The starting design is a 124-residue nanobody directed at a peptidase A2 domain-containing protein from Anaerolineales. All structures here are computed, and each reported effect on binding comes from a calculation rather than an experiment.

Target sequence: MIPYDTQFDPPAIVLPVTIGGVVHRRPRIELSALIDTGADITAVPELLVERLKLYPVGRLQLEDANAVKTVVFTYEANMAMAKEPVKKMEVIVTPYPFAILGRDWLSDYYLLLDGPGRQFQLSTSVTS

Starting nanobody: QVQLVESVGGLVQPGDSLRLSCAASGPNFDYLIIAWFRQVPGKEREFVSHILPFGAIKYADSVEGRFTISRDSAKRTVYLQMNTLAPEDTAAYYCAATLLLFYSSGSPETYDSWGQGTLVTVSS

Predicted complex (target, then binder):
Amino acid sequence: MIPYDTQFDPPAIVLPVTIGGVVHRRPRIELSALIDTGADITAVPELLVERLKLYPVGRLQLEDANAVKTVVFTYEANMAMAKEPVKKMEVIVTPYPFAILGRDWLSDYYLLLDGPGRQFQLSTSVTS
Amino acid sequence: QVQLVESVGGLVQPGDSLRLSCAASGPNFDYLIIAWFRQVPGKEREFVSHILPFGAIKYADSVEGRFTISRDSAKRTVYLQMNTLAPEDTAAYYCAATLLLFYSSGSPETYDSWGQGTLVTVSS
């Protein structure tokens, strides 16, 4: 079980993710990543496009809470949680300084939220 | 590139309060992580506090309960309210900013922009 990150108010479901480019595999950086079951697609901080030399690989249309639609580029990035294999991801960017792990990431995992304990678990298998 | 300017510090007595401000110019204020560090001569810079976008906040254990960080987006300024000051709080105080939340945050090397620093002296 991982404790909620108390840097956030309210405390949030955050874990480390290492992010690097696909074409240029160095450098790699380890950022805080917010788990967001409301997000369709994983996002990385916009600054990483330049710092990691990420290349655009596609486009998609986003709709915000006010139904405003925009077209954004998608990028390929190599992403990994600690002690797990690297996943090549197609991501969008966010102005936020942390990564957002969306349902594209989460679909491979079981997410257990212990709200009263302010802790969570993200695992590849269900255990009791 | 973000430019940061701290307010003037001061000389105060133990138990006094002092408020520092850090005015930011440049793009992306609302998405900046802004932090305060402090440094006593001969020692490394010590993390004091940071504020994330949307108001997420962290304090060093040594100041929690006495210091309060806040953000005013309209004025593009971050404040550090320092209450119950003690001689151990004497230091040069720096504001710093970055657009990346590194998992191992709290280290000075994770910040891209720095103010010039301002001296706070608490009489012993």

Numbering runs sequentially along each chain, not by an antibody scheme.

The nanobody's CDR3 lies along a target strand, with binder L101 and Y103 making backbone hydrogen bonds to target S32 and E30. Binder L100 rests against target L31, P45, L47, L48 and R51, and binder D112 forms a salt bridge with that arginine. CDR1 and CDR2 meet the target loops carrying Q7 and F8, and P95 to P97.

Each step mutates the nanobody and is compared with the parent sequence, the best design so far.

## Step 1: position 31

What does Y31->K do in CDR1?

Result: By the model, binding is about as likely as before. The tyrosine lies against target P95 and Y96, whereas lysine finds no lasting partner. Binder P53 also loses touch with target P97, while binder L99 gains contact with target L47, which may compensate. The parent sequence keeps Y31.

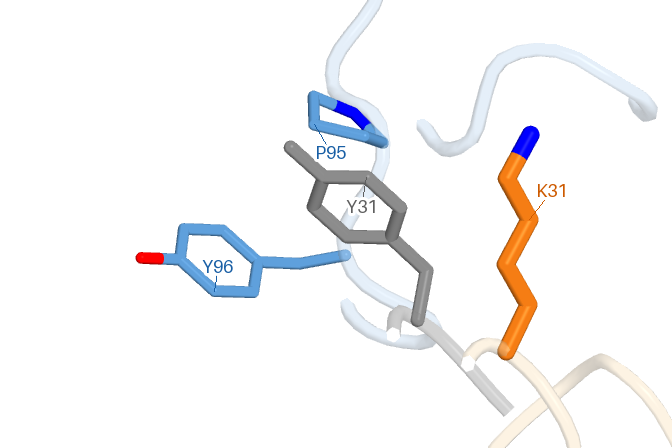
Y31->K near target P95 and Y96, with the old side chain in gray, the new one in orange and target residues in blue. Dashes in these pictures mark polar contacts in a single prediction; the text counts only contacts that most of the models share.

## Step 2: position 101

How does L101->A fare in CDR3?

Result: The mutant is expected to be a weaker binder. Leucine nestles among target F8, S32, P97 and F98, and its backbone hydrogen-bonds to S32 and P97. The alanine version cannot be placed with confidence, but a methyl group probably leaves this largely hydrophobic pocket underfilled. L101 stays.

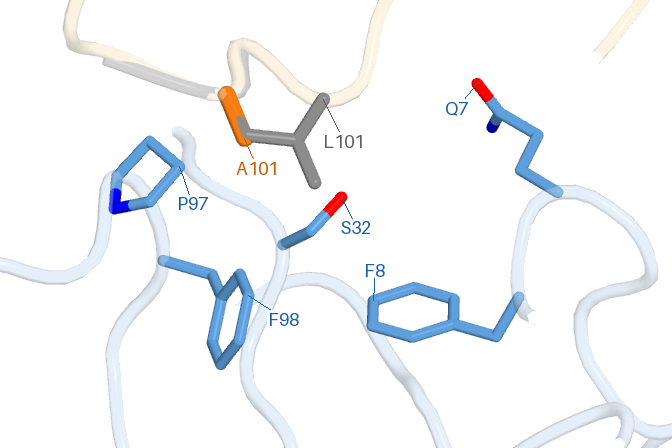
L101->A with target F8, S32, P97 and F98.

## Step 3: position 56

What follows from A56->G in CDR2?

Result: The design is more likely to bind, by the model. Alanine sits against target F8, while glycine only grazes Q7, F8 and D9. Added contact therefore does not explain the gain; glycine may instead let the loop take a more comfortable backbone shape. G56 enters the parent sequence.

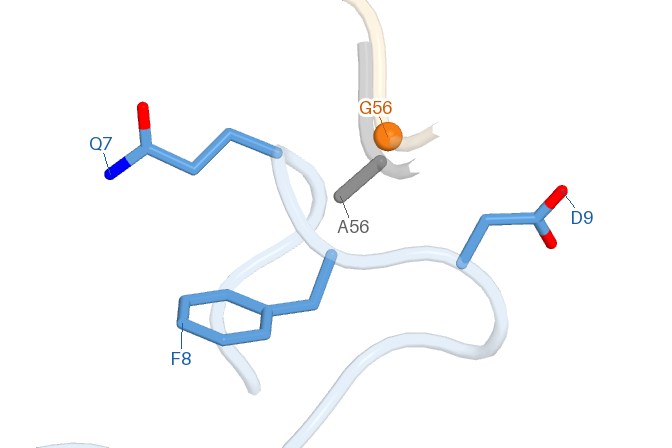
A56->G beside target Q7, F8 and D9.

## Step 4: position 101

What is the effect of L101->E?

Result: A much weaker binder is expected. No reliable pose emerges, but putting a carboxylate in leucine's place among target F8, P97 and F98 would presumably bury a charge with nothing to balance it. The mutation is dropped.

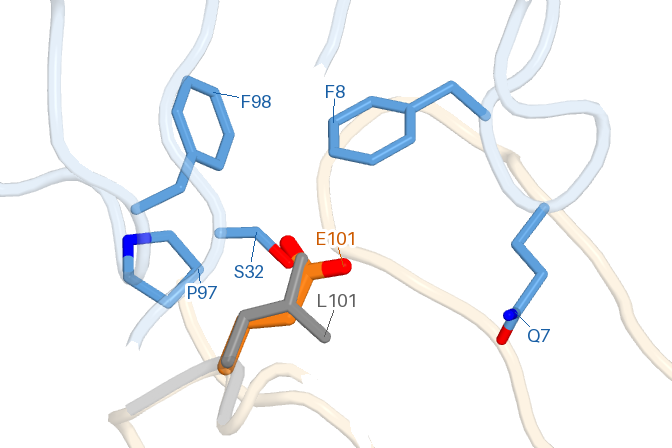
L101->E with target F8, S32, P97 and F98.

## Step 5: position 101

How does L101->I compare?

Result: By the model, this design is far less likely to bind, and its placement is uncertain. Isoleucine is as large and greasy as leucine but branches next to the backbone. That shape may fit poorly where the main chain must reach target S32 and P97. Leucine is retained.

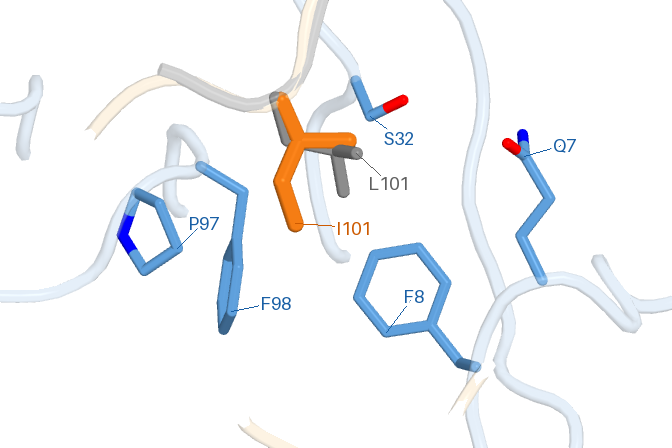
L101->I with target F8, S32, P97 and F98.

## Step 6: positions 56 and 102

What happens when G56->S is combined with F102->I?

Result: The pair is expected to make a much weaker binder. In the parent sequence, G56 skims target Q7 to D9 and the F102 ring covers target I29 and L31. Lost ring contact or a less adaptable CDR2 could be responsible, but the pose is unreliable and the mutations cannot be separated. Neither is kept.

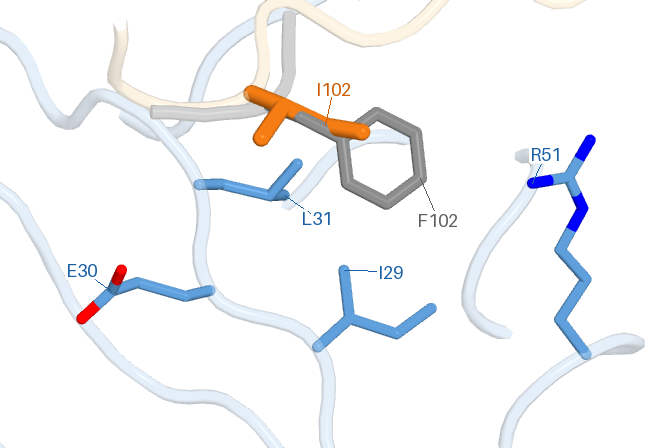
F102->I near target I29, E30, L31 and R51.

## Step 7: position 103

What does Y103->R do in CDR3?

Result: Binding becomes far less likely, by the model. Tyrosine lies over target L15, P16 and E30, with a backbone hydrogen bond to E30. Arginine could in principle pair with that glutamate, yet no trustworthy pose is found. The patch probably prefers a flat ring to a flexible, charged chain. Y103 stays.

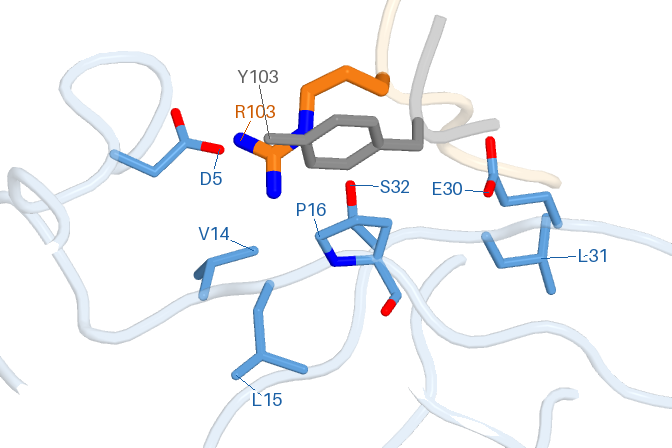
Y103->R among target L15, P16, E30 and S32.

## Step 8: positions 57 and 102

How do I57->T and F102->Y fare together?

Result: A stronger binder is expected. In CDR2, I57 only brushes target T6 and Q7 in the parent sequence, whereas T57 makes a backbone hydrogen bond to Q7. In CDR3, Y102 keeps the ring contact with target I29 and L31 and adds a hydrogen bond to R51, although that bond does not persist in later models. Either mutation could account for the gain, and both are carried forward.

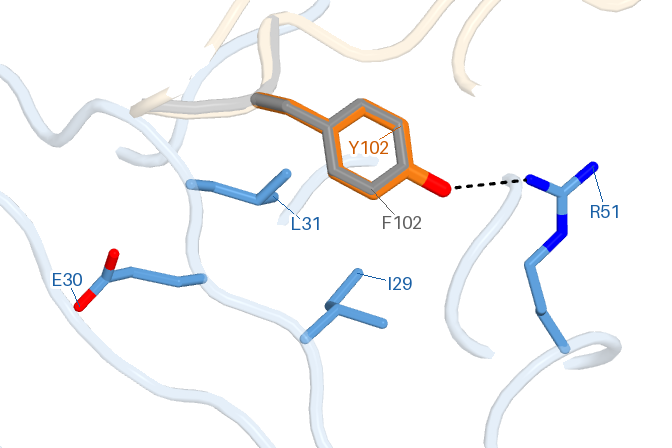
F102->Y near target I29, L31 and R51.

## Step 9: position 57

What comes of T57->S?

Result: By the model, the serine version is more likely to bind. Both residues make the same backbone hydrogen bond to target Q7, so the contacts do not explain the difference. A smaller, unbranched side chain may let the loop settle more easily. S57 joins the parent sequence.

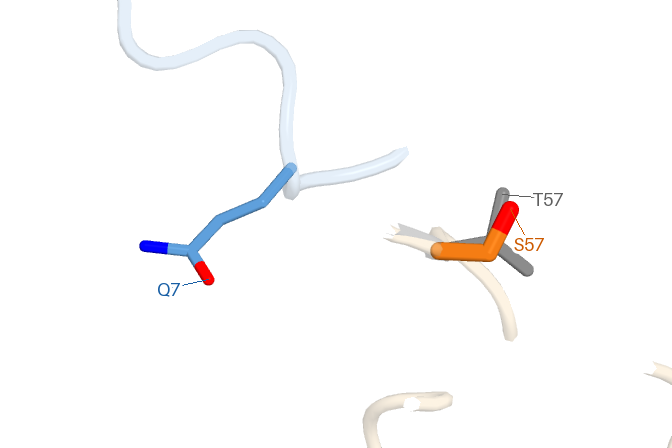
T57->S beside target Q7.

## Step 10: position 101

What is the effect of L101->F?

Result: This design is expected to be a weaker binder. Phenylalanine preserves leucine's contacts and backbone hydrogen bonds and also reaches target Q7, as binder K58 now does. More contact is no guarantee of a better fit, and the ring may crowd the pocket. L101 remains.

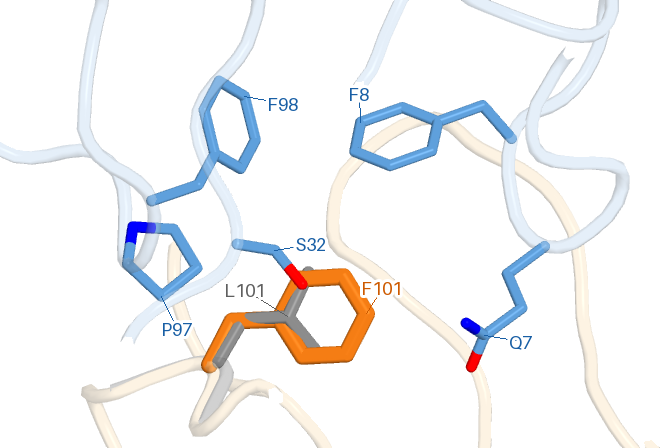
L101->F with target Q7, F8, S32, P97 and F98.

## Step 11: position 99

What does L99->I do in CDR3?

Result: The model makes binding far less likely. Leucine only lightly touches target P45, L47 and P97. Isoleucine presses against L47, but neighboring binder L100 loses its contact with target R51. Branching near the backbone may shift this stretch of CDR3, though the contact changes look modest for so large a loss. L99 is kept.

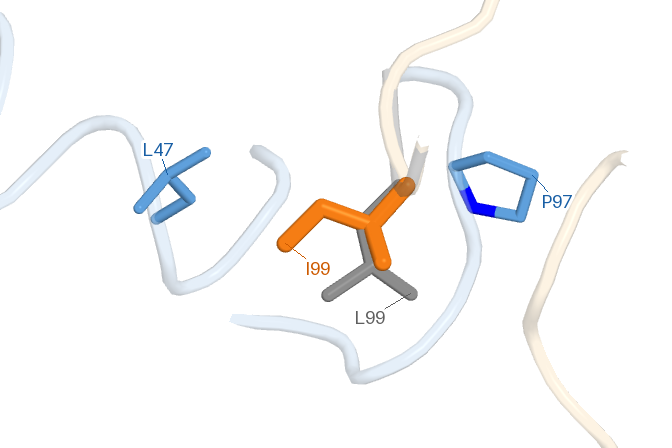
L99->I near target L47 and P97.

## Step 12: positions 56 and 103

What happens with G56->Q and Y103->F together?

Result: Expect a weaker binder. Unlike glycine, Q56 leans on target D9 and makes a backbone hydrogen bond to Q7, while binder S57 loses its own bond to Q7. F103 retains the tyrosine's contacts with target L15, P16, E30 and S32. The visible rearrangement is in CDR2, but the missing hydroxyl at 103 could also matter. Both mutations are discarded.

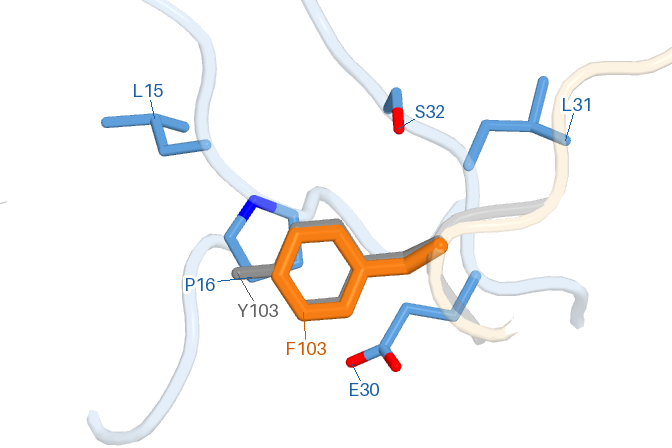
Y103->F among target L15, P16, E30 and S32.

## Step 13: positions 102 and 103

How does Y102->F paired with Y103->W compare?

Result: Predicted binding is essentially unchanged. F102 still covers target I29 and L31, and W103 keeps the tyrosine's partners, including the backbone bond to target E30. Both sites seem to accept another aromatic ring, though opposing effects could be cancelling. The parent sequence keeps both tyrosines.

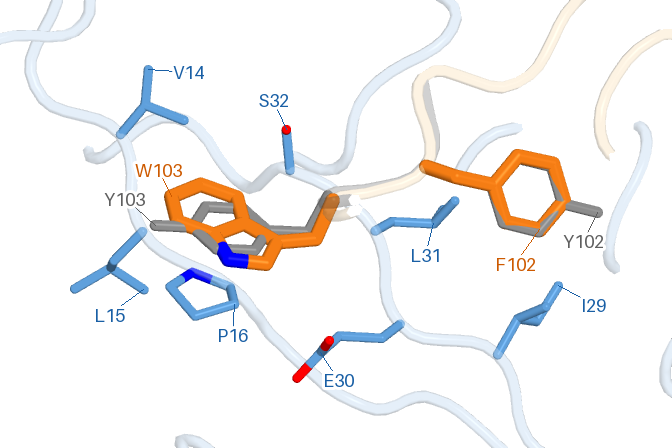
Y102->F and Y103->W near target L15, P16, I29, E30, L31 and S32.

## Step 14: position 31

What follows from Y31->N?

Result: The mutant is less likely to bind, by the model. Asparagine still touches target P95 but no longer Y96. That loss alone is an incomplete explanation, since lysine gave up both contacts at no clear cost in an earlier parent sequence. Y31 stays.

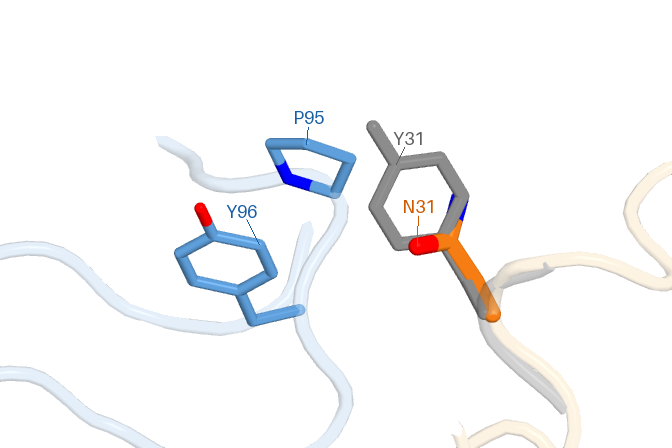
Y31->N near target P95 and Y96.

## Step 15: positions 56 and 103

What do G56->A and Y103->R do in combination?

Result: The design is expected to be a much weaker binder, and its pose is uncertain. It restores a methyl group beside target F8 and removes the ring lying over target L15 and P16. Alanine trailed glycine in step 3 and arginine was very costly alone in step 7, so both may contribute. Neither is adopted.

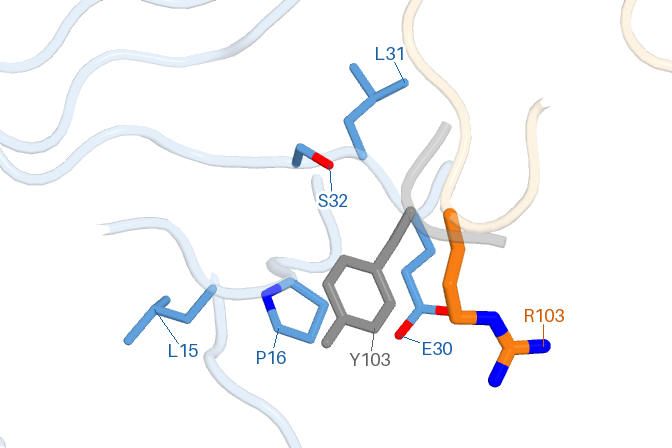
Y103->R among target L15, P16, E30 and S32.

## Step 16: position 102

What is the effect of Y102->L?

Result: By the model, binding is far less likely. Tyrosine rests against target I29 and L31, while leucine makes only glancing contact with I29, E30 and L31. Hydrophobicity alone appears insufficient without the breadth and reach of a ring. Y102 is retained.

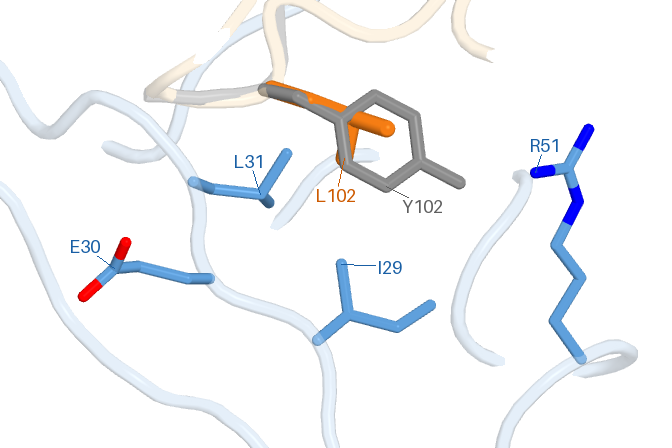
Y102->L near target I29, E30, L31 and R51.

## The final design

The best design overall comes from step 9 and differs from the start by A56->G, I57->S and F102->Y. It is expected to be a much stronger binder than the starting nanobody, with moderate confidence in the predicted interface.

Final nanobody: QVQLVESVGGLVQPGDSLRLSCAASGPNFDYLIIAWFRQVPGKEREFVSHILPFGGSKYADSVEGRFTISRDSAKRTVYLQMNTLAPEDTAAYYCAATLLLYYSSGSPETYDSWGQGTLVTVSS

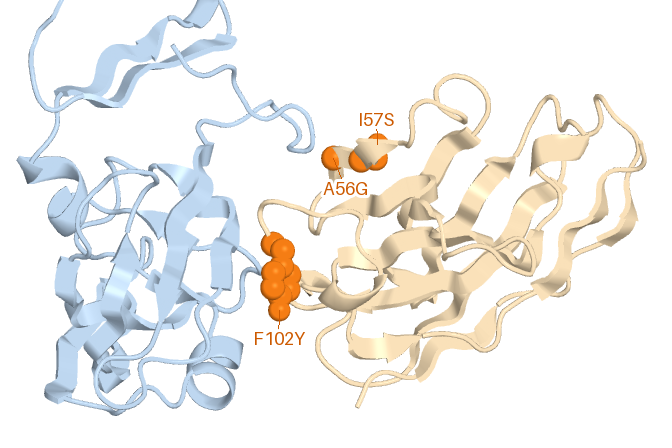
The final complex, with the target in pale blue, the binder in pale orange and side chains that differ from the start as orange spheres.

## What this target wants

The predictions favor a CDR3 that hydrogen-bonds through its backbone to target E30, S32 and P97 and covers the surrounding hydrophobic surface. At binder position 101 they favor leucine over the smaller, larger, charged and beta-branched alternatives tried. They favor aromatic rings at 102, over target I29 and L31, and at 103, over target L15 and P16. Leucine at 102, arginine at 103 and isoleucine in place of L99 are each predicted to be very costly.

In CDR2, the predictions favor small residues beside target Q7 and F8: glycine at 56 and serine at 57, whose backbone bonds to Q7. In CDR1, tyrosine at 31 is preferred to asparagine, though lysine is tolerated. Binder I33, H50, L52, P53, F54, L100 and D112 also form part of the modelled interface, but they are never mutated here, so their preferences remain untested.